Student: The target is toxin Y4kP from Hyphomicrobiales: MSRKRIRWTKRALRRLDEIGAHIEKDNPEAAARVIARIVTAAEHLAEQPAMGRIGRIKATRELVLVDIPYIVPYRINGDTVEIVTVMHAAQRWPQTL

The starting antibody Fv, numbered sequentially along each chain, is: VH: EVTLKESGPALVKPTQTLTLTCTFSGFSLSSPGMGVGWIRQPPGKALEWLANIYRDDIKFYNPSLKNRLTISKDTSKNQVVLTMTNMDPVDTATYYCARLTFDDESVWGQGTMVTVSS VL: DIQMTQSPSSLSASVGDRVTITCLASEDIDDDLAWYQQKPGKAPKLLIYAADNLASGVPSRFSGSGSGTDYTLTISSLQPEDFATYYCQQAYIYPSTFGGGTKVEIK

Co-folded model of the target and the binder:
């Protein structure tokens, strides 16, 4: 199977920074581990782009992380996987991405 | 005031490894939303993005450079280091570092000219 | 990668002229577009960020517009100090990419 190229949007990167800064207030080591875990999980989409469930927002899929409360909405576009954002599992979904 | 300064060799021989250091002041890479990037410009040619690194240690590299690049940070020293292997005369350029934010203006260093010749 | 196509590659204009430079992205970049000015021997200077926001200290004769894939830098009344090369840059998808530049020469 051909590998997809992962593309990170500015929104997704901003969200990673916000998540890390929030956790870091109480536990800097946990912040680093959570960020690394999210990035690693998203990178697996290069080999398995269809592993996420059908997303709540049109034309998206969602990679649900079972060990931490985060969801990674993404799009498959030809040979690329676009990481659209990162959501906390309890967050209210936006109507559009 | 935000300032950045590039340092490293002005002359490098083909095949050698280039190491450039960006030393900055007026901000910290430990602050939310902060990043540093490297950009180069061959004489008379367009700007080319090389790599960036953010507070959370997320890194991005220009894929056209085929894994020749490594970027790292030392937050305590306010430094970012770029390493570029297997230098070639076509890599002759002015190398800039710049502060990046997700919401805000970029601020650039003055640049350092690196010439690659035997 | 997102390709950024600037036009024209160069132009000559008189002081007081309205100058327009365009930048076309190969795909929608959601207004994550910056404009830079670079004078010979100097580092680039940010003029416009997020398509239409004027950077601090930049004269109001500079303005940005556009959306989606089509973006424009306008200089409403060209001044002698505006002789420079101008670059656009997308920051929507990393790695960030630059246009090829537009050299503005004053007649």
């Amino acid at each position: 199977m051909s590998r997809k190229r992962i593309r990170w949007t500015k929104r997704a990167l901003r969200r990673l920074d916000e998540i890390g800064a929030h956790i870091e207030k109480d536990n800097p080591e946990a912040a680093a581990r959570v960020i690394a875990r999210i990035v690693t999980a998203a990178e697996h989409l290069a080999e398995q782009p269809a592993m996420g469930r059908i997303g709540r927002i049109k034309a998206t899929r969602e990679l649900v992380l079972v060990d931490i409360p985060y969801i990674v909405p993404y799009r498959i576009n030809g040979d690329t996987v676009e990481i659209v954002t990162v959501m906390h599992a309890a967050q209210r979904w936006p109507q559009t991405l | 005031e935000v300032t950045l300064k590039e340092s490293g060799p002005a002359l490098v021989k083909p095949t050698q490894t280039l190491t450039l250091t960006c030393t900055f002041s007026g901000f910290s890479l430990s602050s939310p939303g902060m990043g540093v990037g490297w950009i180069r410009q061959p004489p008379g040619k367009a700007l080319e993005w090389l790599a960036n690194i953010y507070r959370d240690d997320i890194k991005f590299y220009n894929p056209s450079l085929k894994n020749r690049l490594t970027i790292s940070k030392d937050t305590s020293k306010n430094q970012v280091v770029l390493t570029m292997t297997n230098m070639d005369p076509v890599d002759t350029a002015t190398y800039y570092c710049a502060r990046l934010t997700f919401d805000d203006e970029s601020v650039w260093g003055q640049g350092t000219m690196v010439t690659v010749s035997s | 990668d997102i390709q950024m196509t600037q036009s024209p590659s160069s132009l000559s204009a008189s002081v007081g002229d309205r100058v327009t430079i365009t930048c076309l992205a190969s795909e929608d970049i959601d207004d994550d577009l910056a404009w830079y000015q670079q004078k010979p021997g100097k580092a680039p200077k940010l003029l416009i960020y997020a398509a239409d926001n004027l950077a601090s200290g930049v004269p109001s004769r500079f303005s940005g517009s556009g959306s989606g894939t089509d973006y424009t830098l306008t200089i409403s009344s060209l001044q002698p100090e505006d002789f420079a090369t101008y670059y656009c840059q997308q920051a929507y998808i990393y790695p960030s990419t630059f246009g090829g530049g537009t050299k503005v020469e004053i007649k």

All structures and binding outcomes here are computed predictions, not laboratory measurements.

What does VH L100I do?

Tutor: It leaves predicted binding about the same. Neither leucine nor isoleucine at this CDR-H3 position makes lasting contact with the target. Elsewhere, VL E27 loses its salt bridge to target R7, and VL Y92 and I93 lose touch with target E82, at no evident cost. The parent sequence stays.

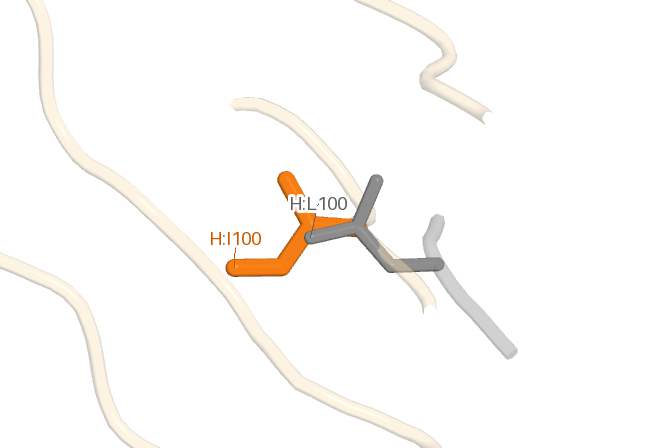
VH L100I, with the old side chain gray and the new one orange; target residues, blue in close-ups, are too distant to appear. In every panel, a dashed line is a polar contact in that particular model; the discussion ignores those that don't recur across predictions.

Student: And VH G33E/F102Y?

Tutor: That pair is predicted to impair binding severely, and no reliable complex emerges. In the parent sequence, VH G33 in CDR-H1 hydrogen-bonds through its backbone to target D17, while VH F102 in CDR-H3 lies against target K10, L13, R14 and D17. Added bulk could crowd either spot, but the two effects cannot be separated.

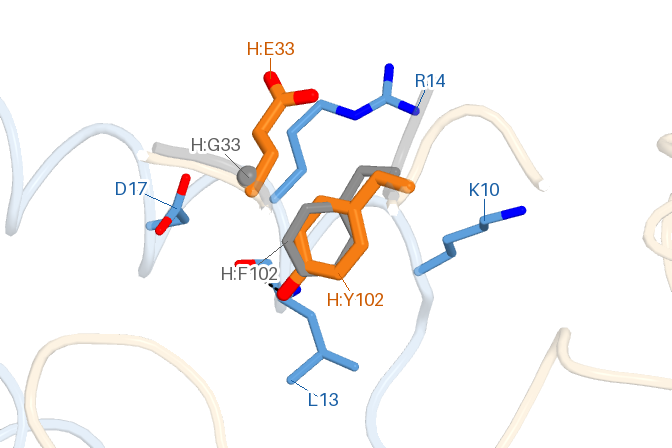
VH G33E/F102Y with target K10, L13, R14 and D17.

Student: What about VH F102E alone?

Tutor: It comes out far behind in the prediction, with the antibody's placement uncertain. The original ring covers target L13 and the neighbouring side chains, while its backbone hydrogen-bonds to target K10 and R14. Glutamate might seem suited to those positive residues, but the site probably favors a closely fitting nonpolar surface.

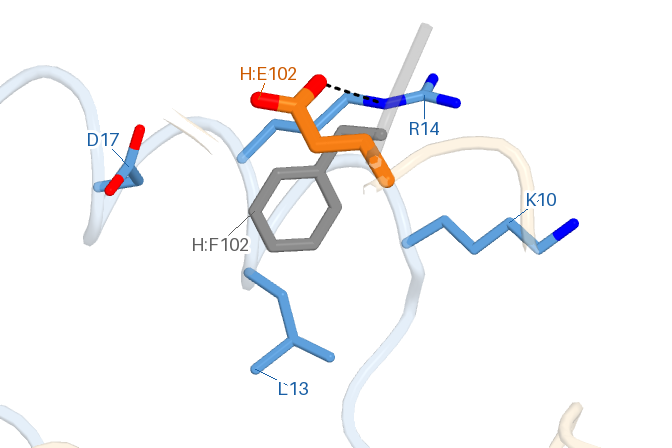
VH F102E beside target K10, L13, R14 and D17.

Student: How does VH R55K fare?

Tutor: It is predicted to weaken binding sharply. In CDR-H2, the arginine forms salt bridges with target D17 and E24, hydrogen-bonds to the D17 backbone and rests on target A21. Lysine gives no dependable arrangement. It keeps the charge but lacks arginine's broad, flat tip, so it may fit poorly between these acids.

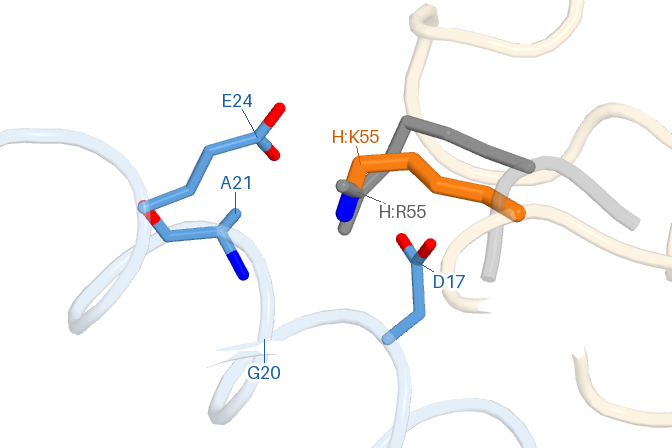
VH R55K with target D17, G20, A21 and E24.

Student: What happens with VH G33R plus VL Y92S/I93E?

Tutor: This design falls well behind in the prediction, without a trustworthy binding geometry. Besides enlarging the glycine beside target D17, it alters CDR-L3. There, VL Y92 originally hydrogen-bonds to target E82 and the K10 backbone, and VL I93 touches target R7, T9 and E82. Glutamate might repel that E82, though any of the substitutions could be responsible.

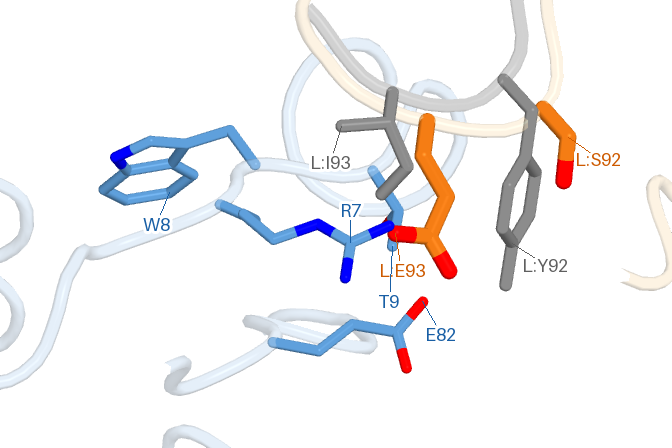
VL Y92S/I93E laid onto the parent sequence's pose, with target R7, W8, T9 and E82.

Student: And VH F102Y/D103G with VL A91T?

Tutor: Together they are predicted to impair binding greatly, leaving the complex unresolved. Beforehand, VH D103 only grazes target R14, and VL A91 only grazes target K10. VH F102 is much more involved, making tyrosine's extra hydroxyl a suspect, but glycine could also loosen CDR-H3.

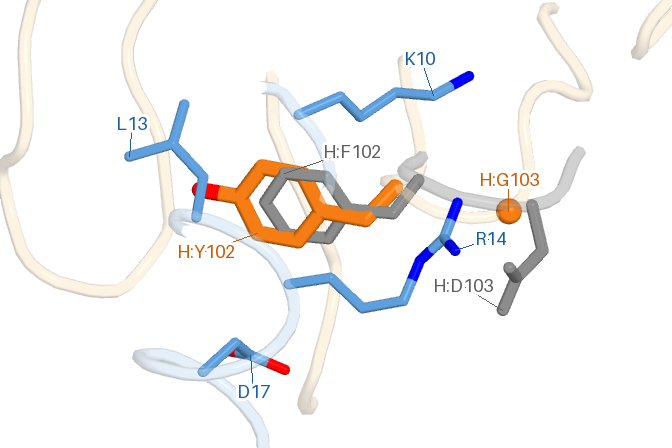
VH F102Y/D103G near target K10, L13, R14 and D17.

Student: What does VH P32N/R55K give?

Tutor: It comes out far behind in the prediction. VH P32 originally leans on target A21 from CDR-H1, and the new contacts cannot be assigned reliably. VH R55K alone has a similar outcome, so we learn little about asparagine.

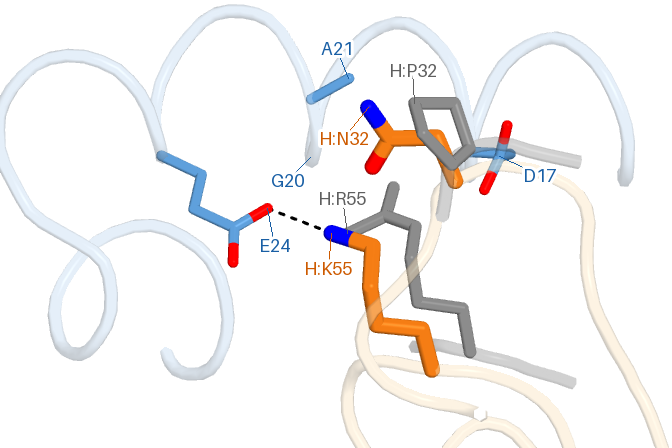
VH P32N/R55K with target D17, G20, A21 and E24.

Student: How about VH G33I with VL Y92R?

Tutor: The combination is predicted to weaken binding drastically, with no convincing docked structure. Isoleucine may obstruct the backbone's approach to target D17, or arginine may fail to replace tyrosine's hydrogen bond to target E82. The starting antibody remains the parent sequence.

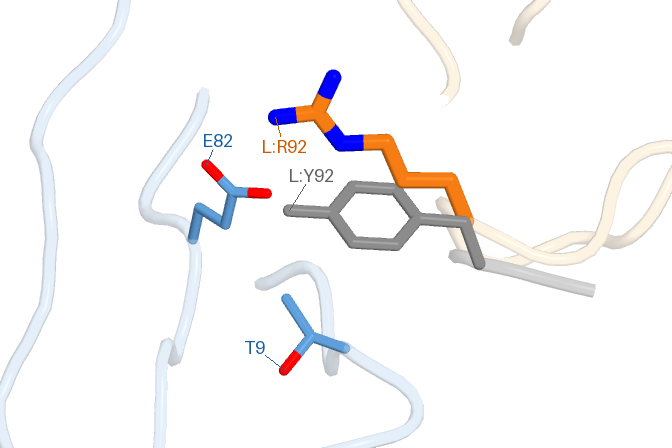
VL Y92R laid onto the parent sequence's pose, with target T9 and E82.

Student: What about VH D56L with VL D31G/A91D?

Tutor: This design is predicted to improve binding and becomes the parent sequence. In CDR-H2, VH D56 sits near another negative charge, target D17; leucine instead nestles against target G20 and I35. VL D91 turns a glancing contact with target K10 into a salt bridge, although VL D32 loses its own bridge to that lysine. VL position 31, in CDR-L1, has no persistent contact either way. Less repulsion, added packing and the new charge pair could all contribute.

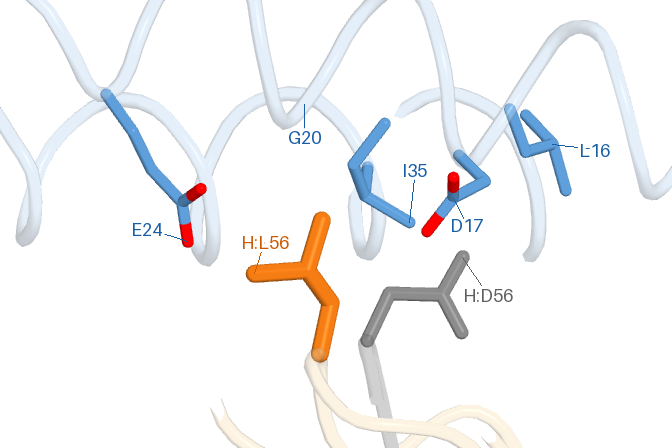
VH D56L among target L16, D17, G20, E24 and I35.

Student: And VH P32K with VL S96W?

Tutor: It comes out ahead in the prediction, so both substitutions carry forward. VH K32 keeps proline's contact with target A21 and also reaches target E18, a plausible neighbour for lysine, though no salt bridge appears. VL position 96, in CDR-L3, holds no stable target contact before or after, but VL Y94 gains packing against target W8. Tryptophan may support the loop indirectly; its share is unknown.

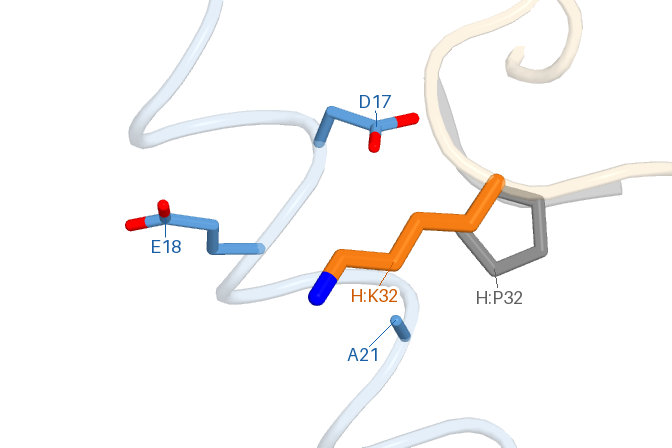
VH P32K with target D17, E18 and A21.

Student: What does VL D91A/W96S do?

Tutor: Restoring those starting residues is predicted to weaken binding, so the parent sequence stands. VL position 91 loses its salt bridge to target K10, and VL Y94 loses its packing against target W8. VH D104 gains contact with target K10, apparently without compensating. At least one of VL D91 and W96 therefore seems useful.

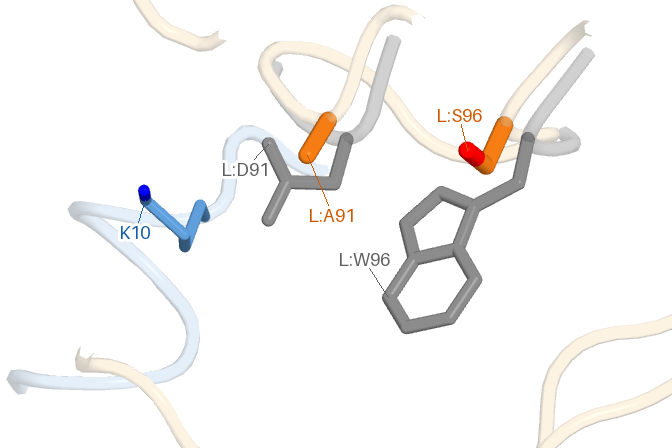
VL D91A/W96S with target K10.

Student: How does VH R55F with VL I93E fare?

Tutor: It is predicted to impair binding heavily and is dropped. VH F55 lies against target D17 but cannot form arginine's salt bridges. VL E93 still touches target R7 but leaves T9 and E82. VL Y92 trades its bonds to target K10 and E82 for contacts with R7, which loses its bridge to VL E27. With both regions disturbed, neither substitution takes the blame alone.

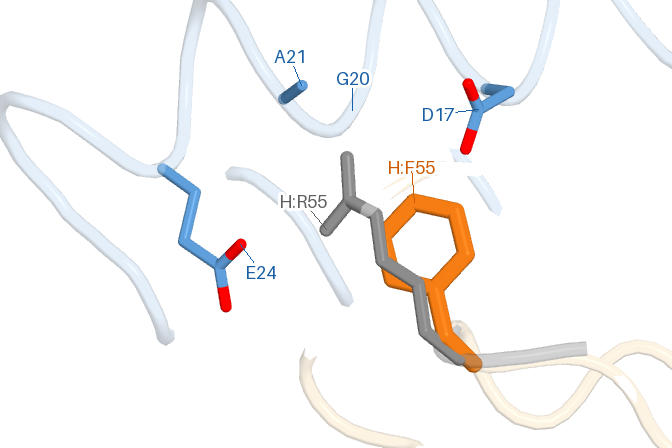
VH R55F beside target D17, G20, A21 and E24.

Student: And VH F60L?

Tutor: This substitution is predicted to strengthen binding and joins the parent sequence. From CDR-H2, leucine touches target W8 and L13 just as phenylalanine does, while framework residue VH P63 gains contact with target R5. Perhaps the smaller hydrophobic side chain lets the surfaces settle together better.

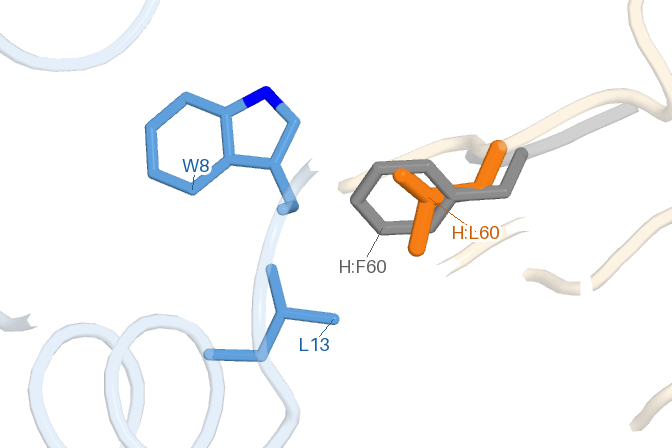
VH F60L with target W8 and L13.

Student: What about VH I58V/E105P with VL N53K?

Tutor: It comes out roughly level in the prediction and is not kept. VH I58 in CDR-H2 rests against target L16 and I35, whereas the shorter valine merely brushes those and target L13 and V39. The other positions, in CDR-H3 and CDR-L2, have no consistent target contact before or after. Lighter packing seems tolerable in this combination.

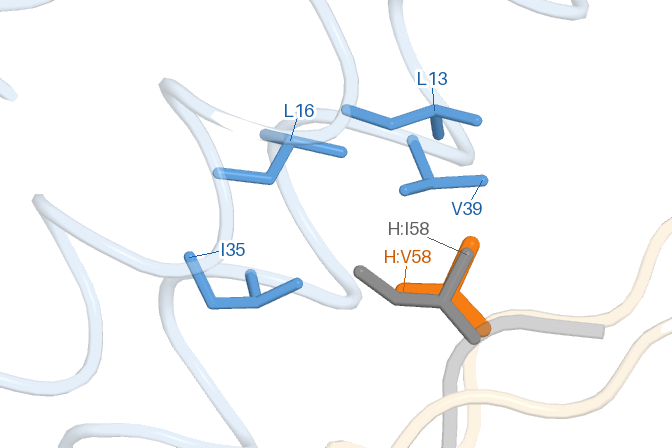
VH I58V with target L13, L16, I35 and V39.

Student: And VH R55A with VL Y94S?

Tutor: Predicted binding is about unchanged, and so the parent sequence stays. Alanine gives up the bonds to target D17 and E24. VL S94 loses tyrosine's packing on target W8 and L13, but keeps the backbone pairing with W8 and adds hydrogen bonds to target R7 and W8. VL W96 now reaches target L13, while target E82 loses its bond to VL Y92 and sits near the like-charged VL E27. The gains may offset the losses, but the contacts do not really explain why alanine is tolerated here when lysine alone is not.

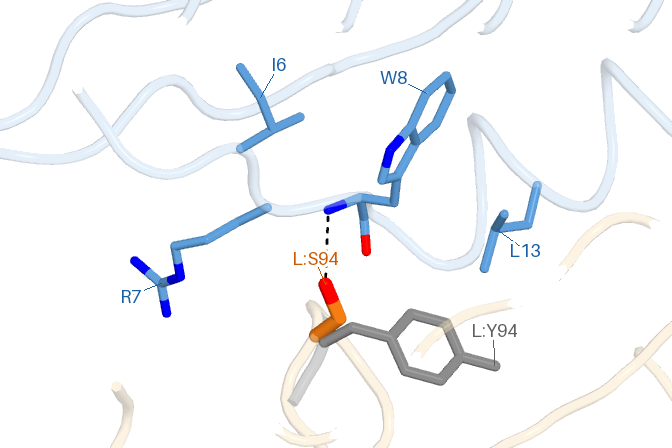
VL Y94S with target I6, R7, W8 and L13.

Student: Which design is best overall?

Tutor: The one carrying VH P32K/D56L/F60L and VL D31G/A91D/S96W. It comes out far ahead of the start in the prediction, with a confidently modelled interface: VH: EVTLKESGPALVKPTQTLTLTCTFSGFSLSSKGMGVGWIRQPPGKALEWLANIYRLDIKLYNPSLKNRLTISKDTSKNQVVLTMTNMDPVDTATYYCARLTFDDESVWGQGTMVTVSS VL: DIQMTQSPSSLSASVGDRVTITCLASEDIDGDLAWYQQKPGKAPKLLIYAADNLASGVPSRFSGSGSGTDYTLTISSLQPEDFATYYCQQDYIYPWTFGGGTKVEIK

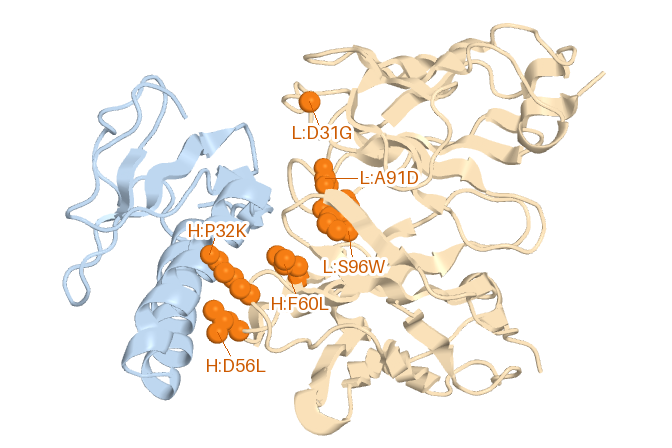
The final complex, with the target pale blue, the antibody pale orange and the substituted side chains as orange spheres.

Student: So what does this target want from a binder?

Tutor: The predictions favor nonpolar packing bordered by complementary charges. VH F102 covers the target helix around L13 and R14, VH L60 and VL Y94 meet target W8 and L13, and aliphatic VH L56 and I58 meet target I35.

Acids suit target K10, which VL D32, VL D91 and VH D104 all bridge in the final model, while VL D1 and E27 pair with target R5 and R7. Target D17 takes a backbone bond from VH G33 and, with target E24, salt bridges from VH R55, though that arginine is dispensable in one combination. VL Y92 and Y94 pair with the target backbone at K10 and W8, with VL I93 packing between them.

The predictions argue against glutamate at VH 102 and lysine at VH 55. More tentatively, since these are only changed in combinations, they discourage an acid at VH 56 or VL 93, bulk at VH 33, tyrosine at VH 102, phenylalanine at VH 55 and replacing VL Y92.